A nanobody against phosphohistidine phosphatase SixA, mutation by mutation

The target is phosphohistidine phosphatase SixA from Paludisphaera, and the binder is a nanobody. Residues are numbered sequentially along each chain.

Target sequence: MWELYIVRHGIAVDRGTPGIPDDERPLTPRGEKRMREVAAGLAALELPVDRIASSPLPRARRTAEILAHGLRMAADVEIAAVLRAESTARDVAEWLGLQPEAPLMIVGHNPTLDELLSLLLLDDPRALRFEFKKGGVACLRRPSSDGERHVLEWLAPPKLLRRLGDD

Starting nanobody, the first working design: QVQLVESGGGLVQAGGSLRLSCAASGYTSSINRMGWFRQAPGKEREGVAAMRLDDGRTLYADSVKGRFTISRDKGKNTVYLQMDSLKPEDTATYYCAASDSSKAVVRFKQWGQGTQVTVSS

This is the structural model for those sequences.
Amino acid sequence: MWELYIVRHGIAVDRGTPGIPDDERPLTPRGEKRMREVAAGLAALELPVDRIASSPLPRARRTAEILAHGLRMAADVEIAAVLRAESTARDVAEWLGLQPEAPLMIVGHNPTLDELLSLLLLDDPRALRFEFKKGGVACLRRPSSDGERHVLEWLAPPKLLRRLGDD
Amino acid sequence: QVQLVESGGGLVQAGGSLRLSCAASGYTSSINRMGWFRQAPGKEREGVAAMRLDDGRTLYADSVKGRFTISRDKGKNTVYLQMDSLKPEDTATYYCAASDSSKAVVRFKQWGQGTQVTVSS
């Protein structure tokens, strides 16, 4: 039994911003600040995760770097091409099935992450009416027995996590 | 109900190659996915490669991508793992696994006994 943490990347520069290709959109300065605050909130939970994988896109990579730093992860952020925005929830779920049996945090994009959450919990990528907010986090428990669905442990919008990290 | 038998393991020098085979027998008509997993001493078991049998689509662990190739023999329920440019880190017991899952999240429920691969420096 191990945990899966699903994170939607933080606030990025808007699509169509002149001079910035869609695949190169960085986090905004506000997005970086808010992601550091989310990381502080997650750190207060003392999560048993020391491994993080990210989409190669800059906004996701930067989100993962902020999280790894705030959670004091020893390992570098891993890049997983399957976490790109174009990938399907089924592709991500298949990739998860190949991962070592240990806690894992992943950083990716909507709508793929909404569909992944629905797929893992309900065996249908369109069954759950839910939208990750940017910087939102879900914690699922991966079953050790074959054939069992994932269990939703908690789901937190970024505002909740940022407040958790306040004194 | 389904039996999986691995072969082709052994001792090889770093930089060398091995080809693993996995033959599926019994009630194989329901199998829709086959794959390879490995476990080194003191480590968790991890997936190496998998193939969907209906369309041949493959997936690889990042640590082996570009060096390992999963393939199948058409008309038979036999899959292979070609392992090239082997490294000492690839030393592990390799397991063949199969799934008949109708679920969206794939679980491998049938497992072979494993074959040892040892890569010496």
């Amino acid at each position: 039994m191990w945990e899966l943490y699903i994170v939607r990347h933080g606030i990025a520069v808007d699509r169509g911003t002149p001079g910035i290709p869609d695949d190169e959109r960085p986090l905004t300065p506000r997005g970086e600040k808010r992601m550091r605050e989310v990381a502080a909130g997650l750190a207060a939970l003392e999560l048993p995760v020391d491994r993080i994988a990210s989409s190669p896109l800059p906004r996701a990579r930067r989100t993962a770097e902020i999280l790894a730093h705030g959670l004091r992860m020893a390992a570098d952020v891993e890049i997983a091409a399957v976490l790109r925005a174009e990938s399907t929830a089924r592709d991500v779920a298949e990739w998860l099935g190949l991962q070592p049996e240990a806690p894992l945090m992943i950083v990716g994009h909507n709508p793929t992450l909404d569909e992944l959450l629905s797929l893992l919990l309900l065996d249908d990528p369109r069954a759950l009416r839910f939208e990750f907010k940017k910087g939102g986090v879900a914690c699922l428990r991966r079953p050790s027995s074959d054939g069992e669905r994932h269990v939703l442990e908690w789901l937190a919008p970024p505002k909740l996590l940022r407040r958790l990290g306040d004194d | 109900q389904v039996q999986l038998v691995e072969s082709g393991g052994g001792l090889v020098q770093a930089g060398g190659s091995l080809r693993l085979s996995c033959a599926a027998s019994g009630y194989t008509s329901s199998i829709n996915r086959m794959g390879w997993f490995r476990q080194a001493p003191g480590k968790e078991r991890e997936g190496v490669a998998a193939m969907r049998l209906d369309d041949g689509r493959t997936l690889y662990a990042d640590s082996v991508k570009g060096r390992f190739t999963i393939s199948r023999d058409k008309g038979k329920n036999t899959v292979y793992l070609q392992m090239d440019s082997l490294k000492p880190e690839d030393t592990a017991t390799y397991y063949c696994a199969a799934s008949d899952s109708s679920k969206a999240v794939v679980r491998f429920k049938q497992w072979g006994q494993g074959t040892q691969v040892t890569v010496s420096s």

Every structure and every effect on binding described here was computed from models, and none has been tested in the laboratory.

1. The first mutant carried R33Q, in CDR1 of the nanobody. Summary for R33Q: a neutral change in predicted binding, so the working design stayed as it was. In that design, R33 formed a salt bridge with the target's E94 while lying close to R90, a target residue of the same charge. Q33 is polar but uncharged, and it kept no steady contact with the target. Losing the attraction to E94 may have been offset by losing the repulsion from R90.

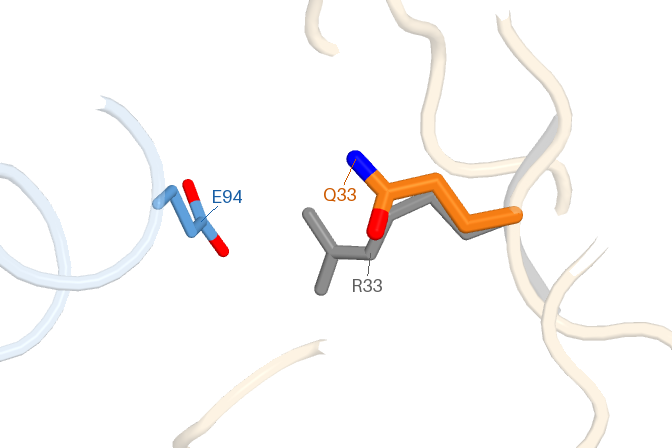
Close-up of R33Q, with the old side chain in gray, the new one in orange and the target's E94 in blue. Here and below, any dashes link polar atoms that lie close in one sampled model; a bond that most other predictions lack is treated as absent in the text.

2. The next mutant, again built on the starting nanobody, carried R33K. Summary line: R33K and predicted binding to the target. Direction: none. The working design was kept. Lysine has the same positive charge as arginine, yet K33 held neither the salt bridge with the target's E94 nor any other steady contact. The modeled contacts don't explain why this loss cost so little. They do show that matching the charge was not enough to preserve the salt bridge.

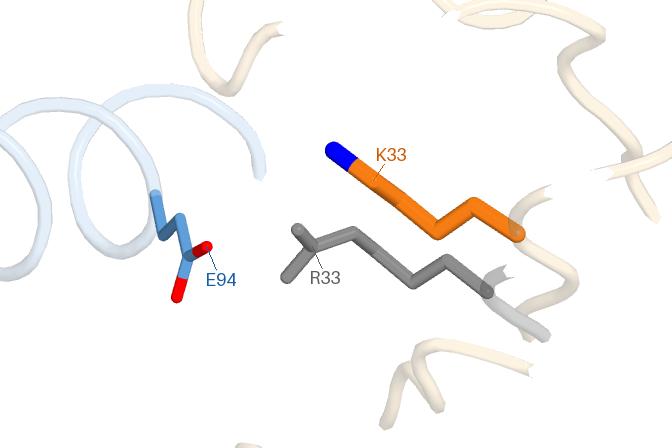
Close-up of R33K, with the target's E94 drawn.

3. F108L changed a residue near the end of CDR3. Predicted binding after F108L was weaker, and the mutation was dropped. F108 had made only a slight contact with the target's D146, and L108 made no steady contact at all. Elsewhere, the binder's R45 gained a backbone-to-backbone hydrogen bond with the target's E101, which evidently did not compensate. Leucine is greasy like phenylalanine but smaller and without an aromatic ring, so lost size or aromaticity may be the reason, although so light a contact explains little by itself.

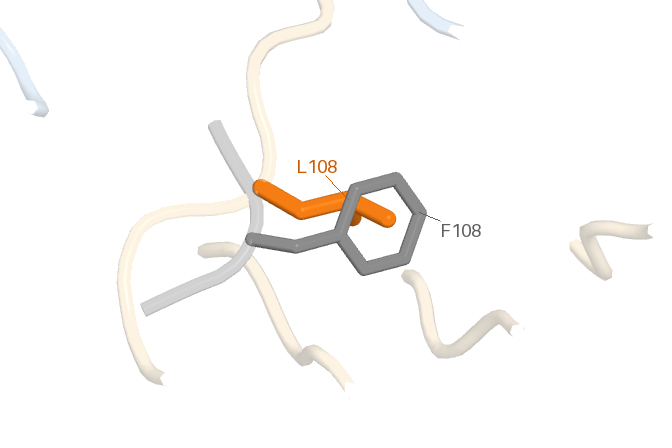
Close-up of F108L, where no target residue is close enough to be drawn.

4. K109R exchanged one positively charged CDR3 residue for another. It yielded a binder that, compared to the working design, was predicted to grip the target more firmly, and it became the new working design. K109 had packed against the target's D146; R109 kept that packing and added a salt bridge to the same residue. The likely reason is this stronger pairing of opposite charges. Other contacts moved too: A104 gained a backbone hydrogen bond to the target's D123 and V106 came to pack on E94, while E46 lost its packing on P100.

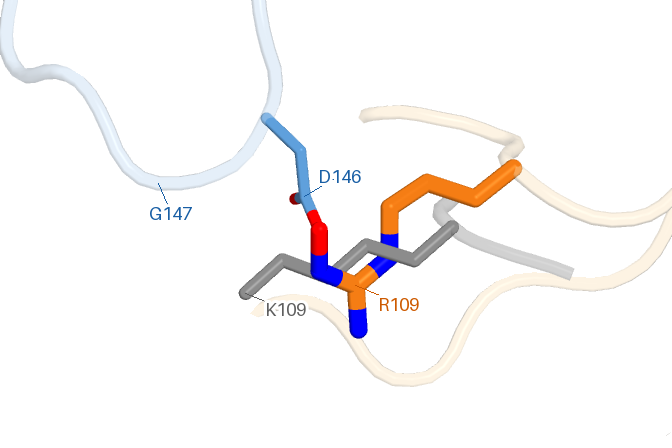
Close-up of K109R, with the target's D146 and G147 drawn.

5. K103G removed a whole side chain from CDR3. Summary for K103G: a predicted improvement, and the mutation was carried forward. In the working design, K103 had made only light contacts with the target's R90, A93, L119 and D123. G103 kept just a slight touch on D123. The contacts alone would not have foretold a gain. One possible reason is that the mutation took a positive charge away from R90, which is also positive.

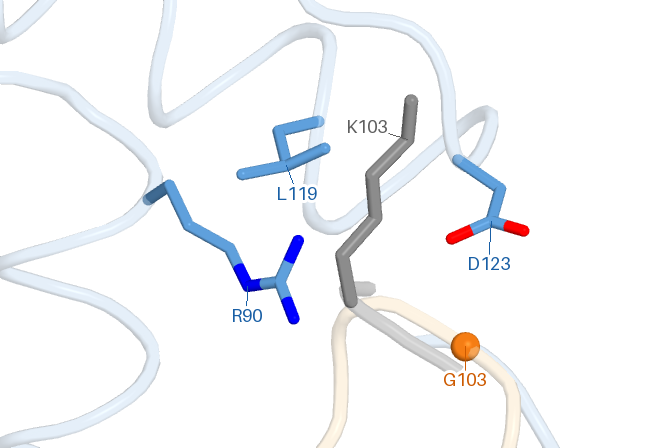
Close-up of K103G, with the target's R90, L119 and D123 drawn.

6. L59W placed a much larger side chain in CDR2. Summary line: L59W and predicted binding to the target. Direction: downward. The mutation was not kept. L59 had packed against the target's E94, W95 and L98, but W59 packed only against E94. New packing by A50 on L98 and by R107 on S144 did not make up the difference. Tryptophan is greasy enough for such a surface, so its bulk is the likelier problem: it may simply have been too large to settle where leucine had.

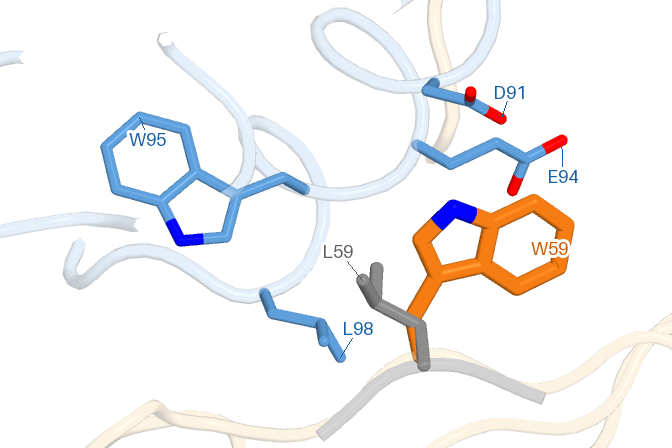
Close-up of L59W, with the target's D91, E94, W95 and L98 drawn.

7. R33S returned to CDR1, now in a working design that carried K109R and K103G. Predicted binding after R33S was far weaker, and the mutation was dropped. R33 had packed on the target's E94 and formed a salt bridge with it; S33 only grazed that residue. Three CDR3 contacts also disappeared: V105 with H150, V106 with E94 and F108 with L98. Serine is short and uncharged, which probably left E94 without a partner at this position. R33Q and R33K had been neutral, but in the earlier nanobody, so the comparison is not a clean one.

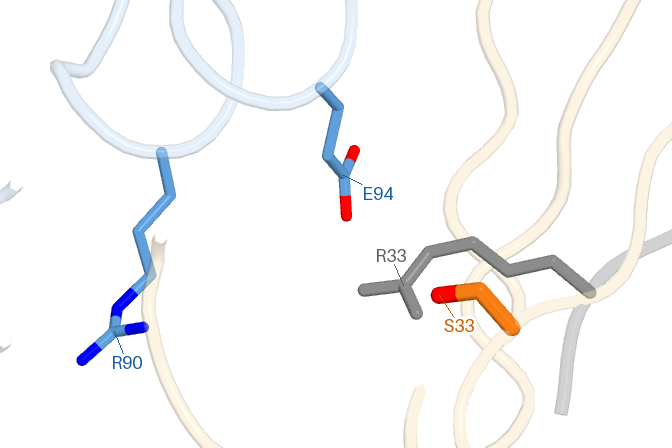
Close-up of R33S, with the target's R90 and E94 drawn.

8. L59V trimmed the CDR2 leucine slightly. It yielded a binder that, compared to the working design, was predicted to grip the target just as firmly, and the working design was retained. V59 packed on the same three target residues as L59 had: E94, W95 and L98. The binder's E44 lost its packing on P100, and F108 lost its packing on L98, without a clear predicted cost. Valine is a little smaller than leucine but just as greasy, which probably explains why it was tolerated where tryptophan was not.

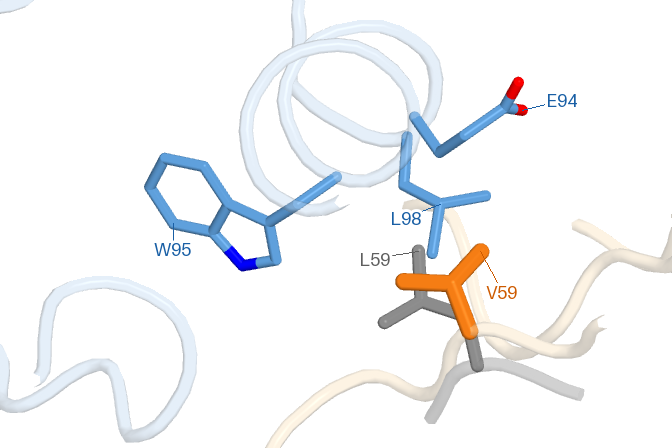
Close-up of L59V, with the target's E94, W95 and L98 drawn.

9. R33N tried another uncharged residue in CDR1. Summary for R33N: a severe setback in predicted binding, so the working design stayed as it was. N33 made no steady contact with the target, and both the packing and the salt bridge with E94 were gone. D62 also lost its side-chain hydrogen bond to the backbone of the target's A81, and V106 no longer packed on E94. Like serine, asparagine is short and carries no charge, so it was probably a poor substitute for an arginine paired with an acidic residue.

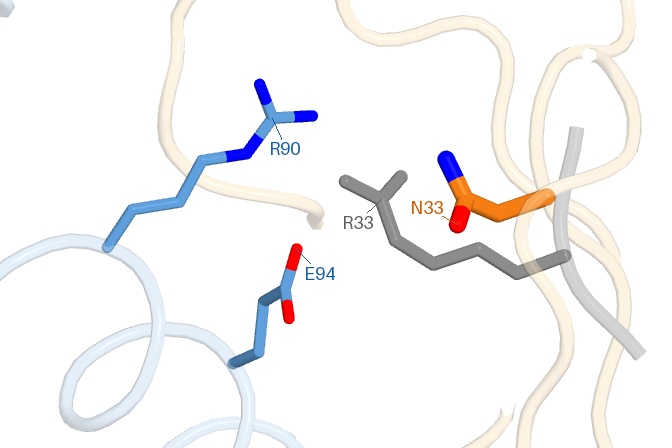
Close-up of R33N, with the target's R90 and E94 drawn.

10. V106P put a proline into the middle of CDR3. Summary line: V106P and predicted binding to the target. Direction: upward. It joined the working design. P106 packed on the target's E94 and G97, exactly as V106 had, so the direct contacts do not account for the gain. The change appeared next door, where V105 began to pack on A93 and L96 and its backbone formed a hydrogen bond to R142. Proline stiffens a chain, which may have helped hold V105 in place. Some contacts were lost, including the backbone hydrogen bond from A104 to D123.

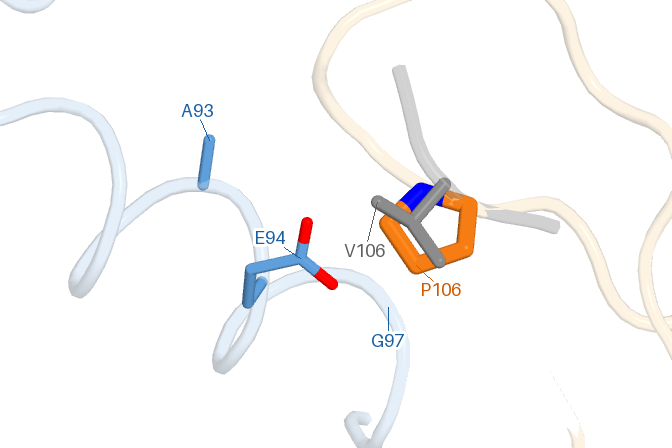
Close-up of V106P, with the target's A93, E94 and G97 drawn.

11. S102K/A104P/F108Y made three CDR3 changes at once. Predicted binding after S102K/A104P/F108Y was stronger, and all three were carried forward. K102 made no steady contact with the target, where S102 had only brushed E148. P104 packed on L119 and L120, while A104 had packed on L119 alone. Y108 packed on G97 and L98, where F108 had lightly touched G97. The salt bridge between R109 and the target's D146 was lost. Added greasy and aromatic packing is a reasonable explanation, but the three mutations were never separated, so none can be credited individually.

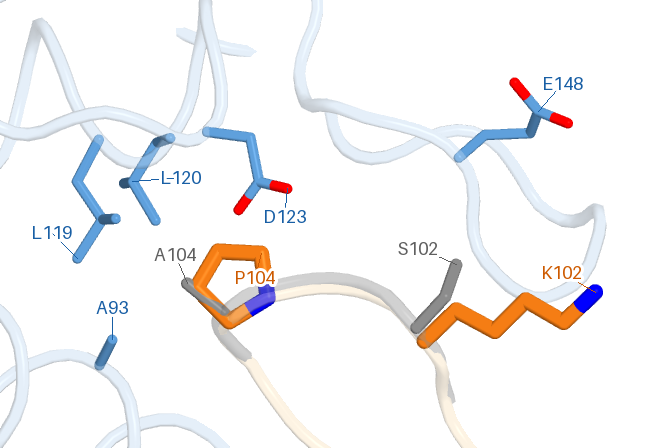
Close-up of A104P and S102K from the triple mutant, with the target's A93, L119, L120, D123 and E148 drawn.

12. Y108R replaced the new tyrosine with a charged residue. It yielded a binder that, compared to the working design, was predicted to grip the target far less firmly, and it was rejected. The modeled binder shifted on the target. R108 lost the packing on G97 and L98 and only skimmed D146 and G147, while F37 in the framework lost its packing on L98. Y108 had rested on a greasy patch, and a charged, non-aromatic side chain is probably unsuited to that role.

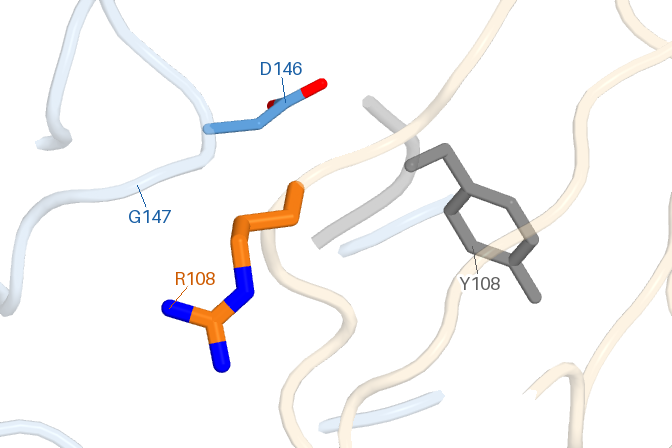
Close-up of Y108R, with the old binder laid onto the new pose and the target's D146 and G147 drawn.

13. Y108Q tested a polar, uncharged residue at the same position. Summary for Y108Q: a severe setback in predicted binding, and the working design was kept. The pose shifted again, and Q108, like R108, lost G97 and L98 and made only slight contact with D146 and G147. V105 lost its packing on L96 and its backbone hydrogen bond to R142. Since glutamine has no charge, charge alone cannot explain both failures. The lack of an aromatic ring is a reason that fits both.

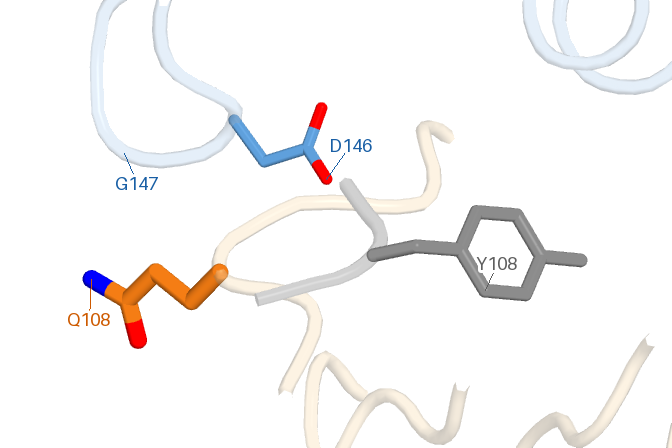
Close-up of Y108Q, with the old binder laid onto the new pose and the target's D146 and G147 drawn.

14. S101F added a large aromatic side chain to CDR3. Summary line: S101F and predicted binding to the target. Direction: none. The working design was unchanged. S101 had barely met the target's D146, whereas F101 packed on both P143 and D146. In exchange, V105 lost its packing on R142 and its backbone hydrogen bond to the same residue. The new aromatic contact was probably offset by the weakened hold of V105.

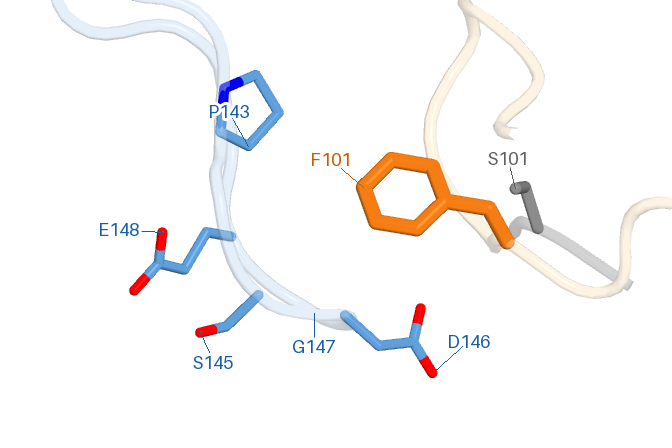
Close-up of S101F, with the target's P143, S145, D146, G147 and E148 drawn.

15. A50M lengthened a small side chain in CDR2. Predicted binding after A50M was about the same, so the mutation was not adopted. A50 had only touched the target's L98, while M50 packed on both L98 and E94. At the same time L59 lost its packing on L98 and picked up D91 instead. The larger methionine seems to have taken over a contact that leucine already supplied, leaving little net gain.

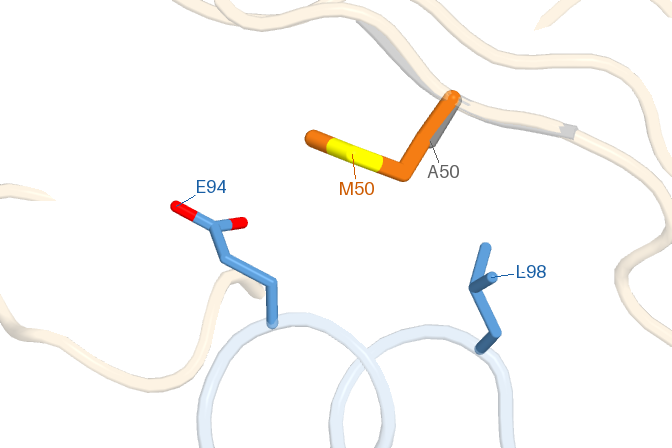
Close-up of A50M, with the target's E94 and L98 drawn.

16. D100T removed a negative charge from CDR3. It yielded a binder that, compared to the working design, was predicted to grip the target just as firmly, and the working design stood. D100 had lain near the target's D146, which is also negative; T100 touched that residue only lightly. R109 gained a salt bridge with the target's E101, but V105 lost its packing on R142 and its backbone hydrogen bond there. Relief of the like charges was probably balanced by those losses.

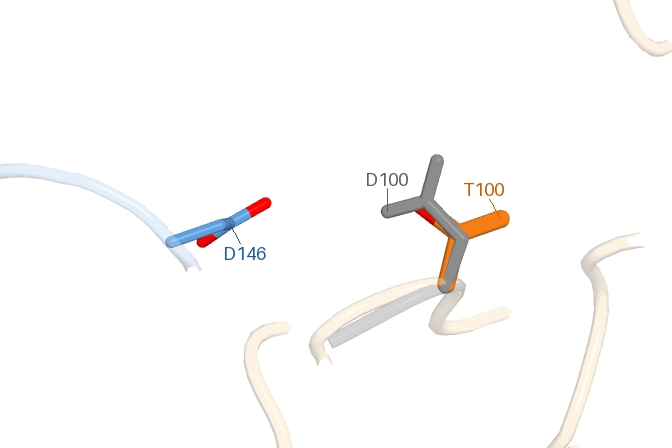
Close-up of D100T, with the target's D146 drawn.

17. R33Y put an aromatic residue at the CDR1 position. Summary for R33Y: a neutral change in predicted binding, and the working design was retained. Y33 replaced the salt bridge to the target's E94 with a hydrogen bond and packing on the same residue. R57 gained a salt bridge with E94, while R52 lost its packing there and V105 lost its backbone hydrogen bond to R142. Tyrosine is large and polar enough to engage E94 without a charge, which may be why it was tolerated.

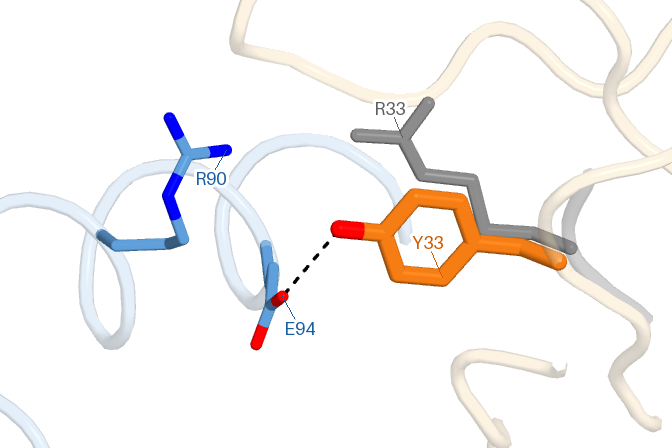
Close-up of R33Y, with the target's R90 and E94 drawn.

The best design overall was therefore the working design that emerged from S102K/A104P/F108Y. It combines K103G, K109R, V106P and those three mutations, and its predicted binding is far stronger than that of the starting nanobody.

Final nanobody: QVQLVESGGGLVQAGGSLRLSCAASGYTSSINRMGWFRQAPGKEREGVAAMRLDDGRTLYADSVKGRFTISRDKGKNTVYLQMDSLKPEDTATYYCAASDSKGPVPRYRQWGQGTQVTVSS

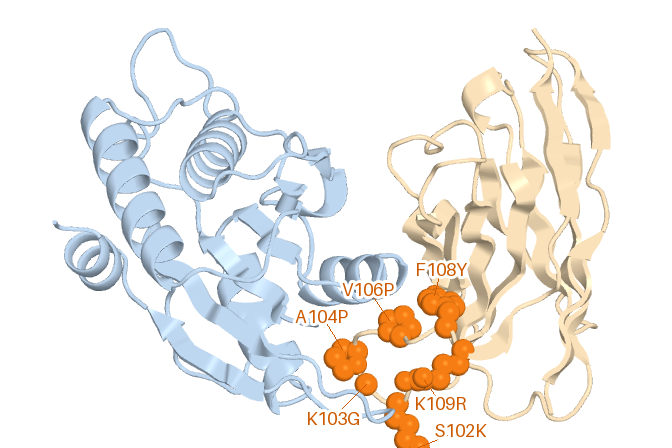
The whole final complex, with the target in pale blue, the binder in pale orange and the side chains that differ from the start shown as orange spheres.

What this target wants from a binder, as far as the predictions show, is a greasy, well-fitted CDR3 supported by charged contacts at the edges. The clearest position is 108. The predictions favor an aromatic residue there, with tyrosine packing on the target's G97 and L98; leucine was worse than phenylalanine in the starting design, and arginine and glutamine were much worse than tyrosine later. Nearby, proline at 106 is favored in its own right, and V105 makes useful contacts with A93, L96, R142 and H150. Proline at 104 reaches L119 and L120, but its benefit remains tied to the mutations that came with it.

In CDR2, position 59 favors a medium-sized greasy side chain against E94, W95 and L98. Leucine and valine serve about equally, and tryptophan is best avoided. At position 33, facing E94, arginine or tyrosine suits the final design, while serine and asparagine were strongly disfavored in an earlier one. Glutamine and lysine were neutral only in the starting nanobody, so their effect in the final design is unknown.

Arginine fits the acidic parts of the target: R57 pairs with D91, and R107 with E101. Neither was mutated, so their importance is inferred from contacts alone. Arginine at 109 was favored over lysine, although its salt bridge with D146 did not persist in the final design. At 103, glycine was favored over lysine, a caution against placing extra positive charge near R90. Finally, new contacts at positions 50 and 101 brought no predicted gain when V105 or L59 lost contacts in return, so an added contact is worth most when the existing ones stay in place.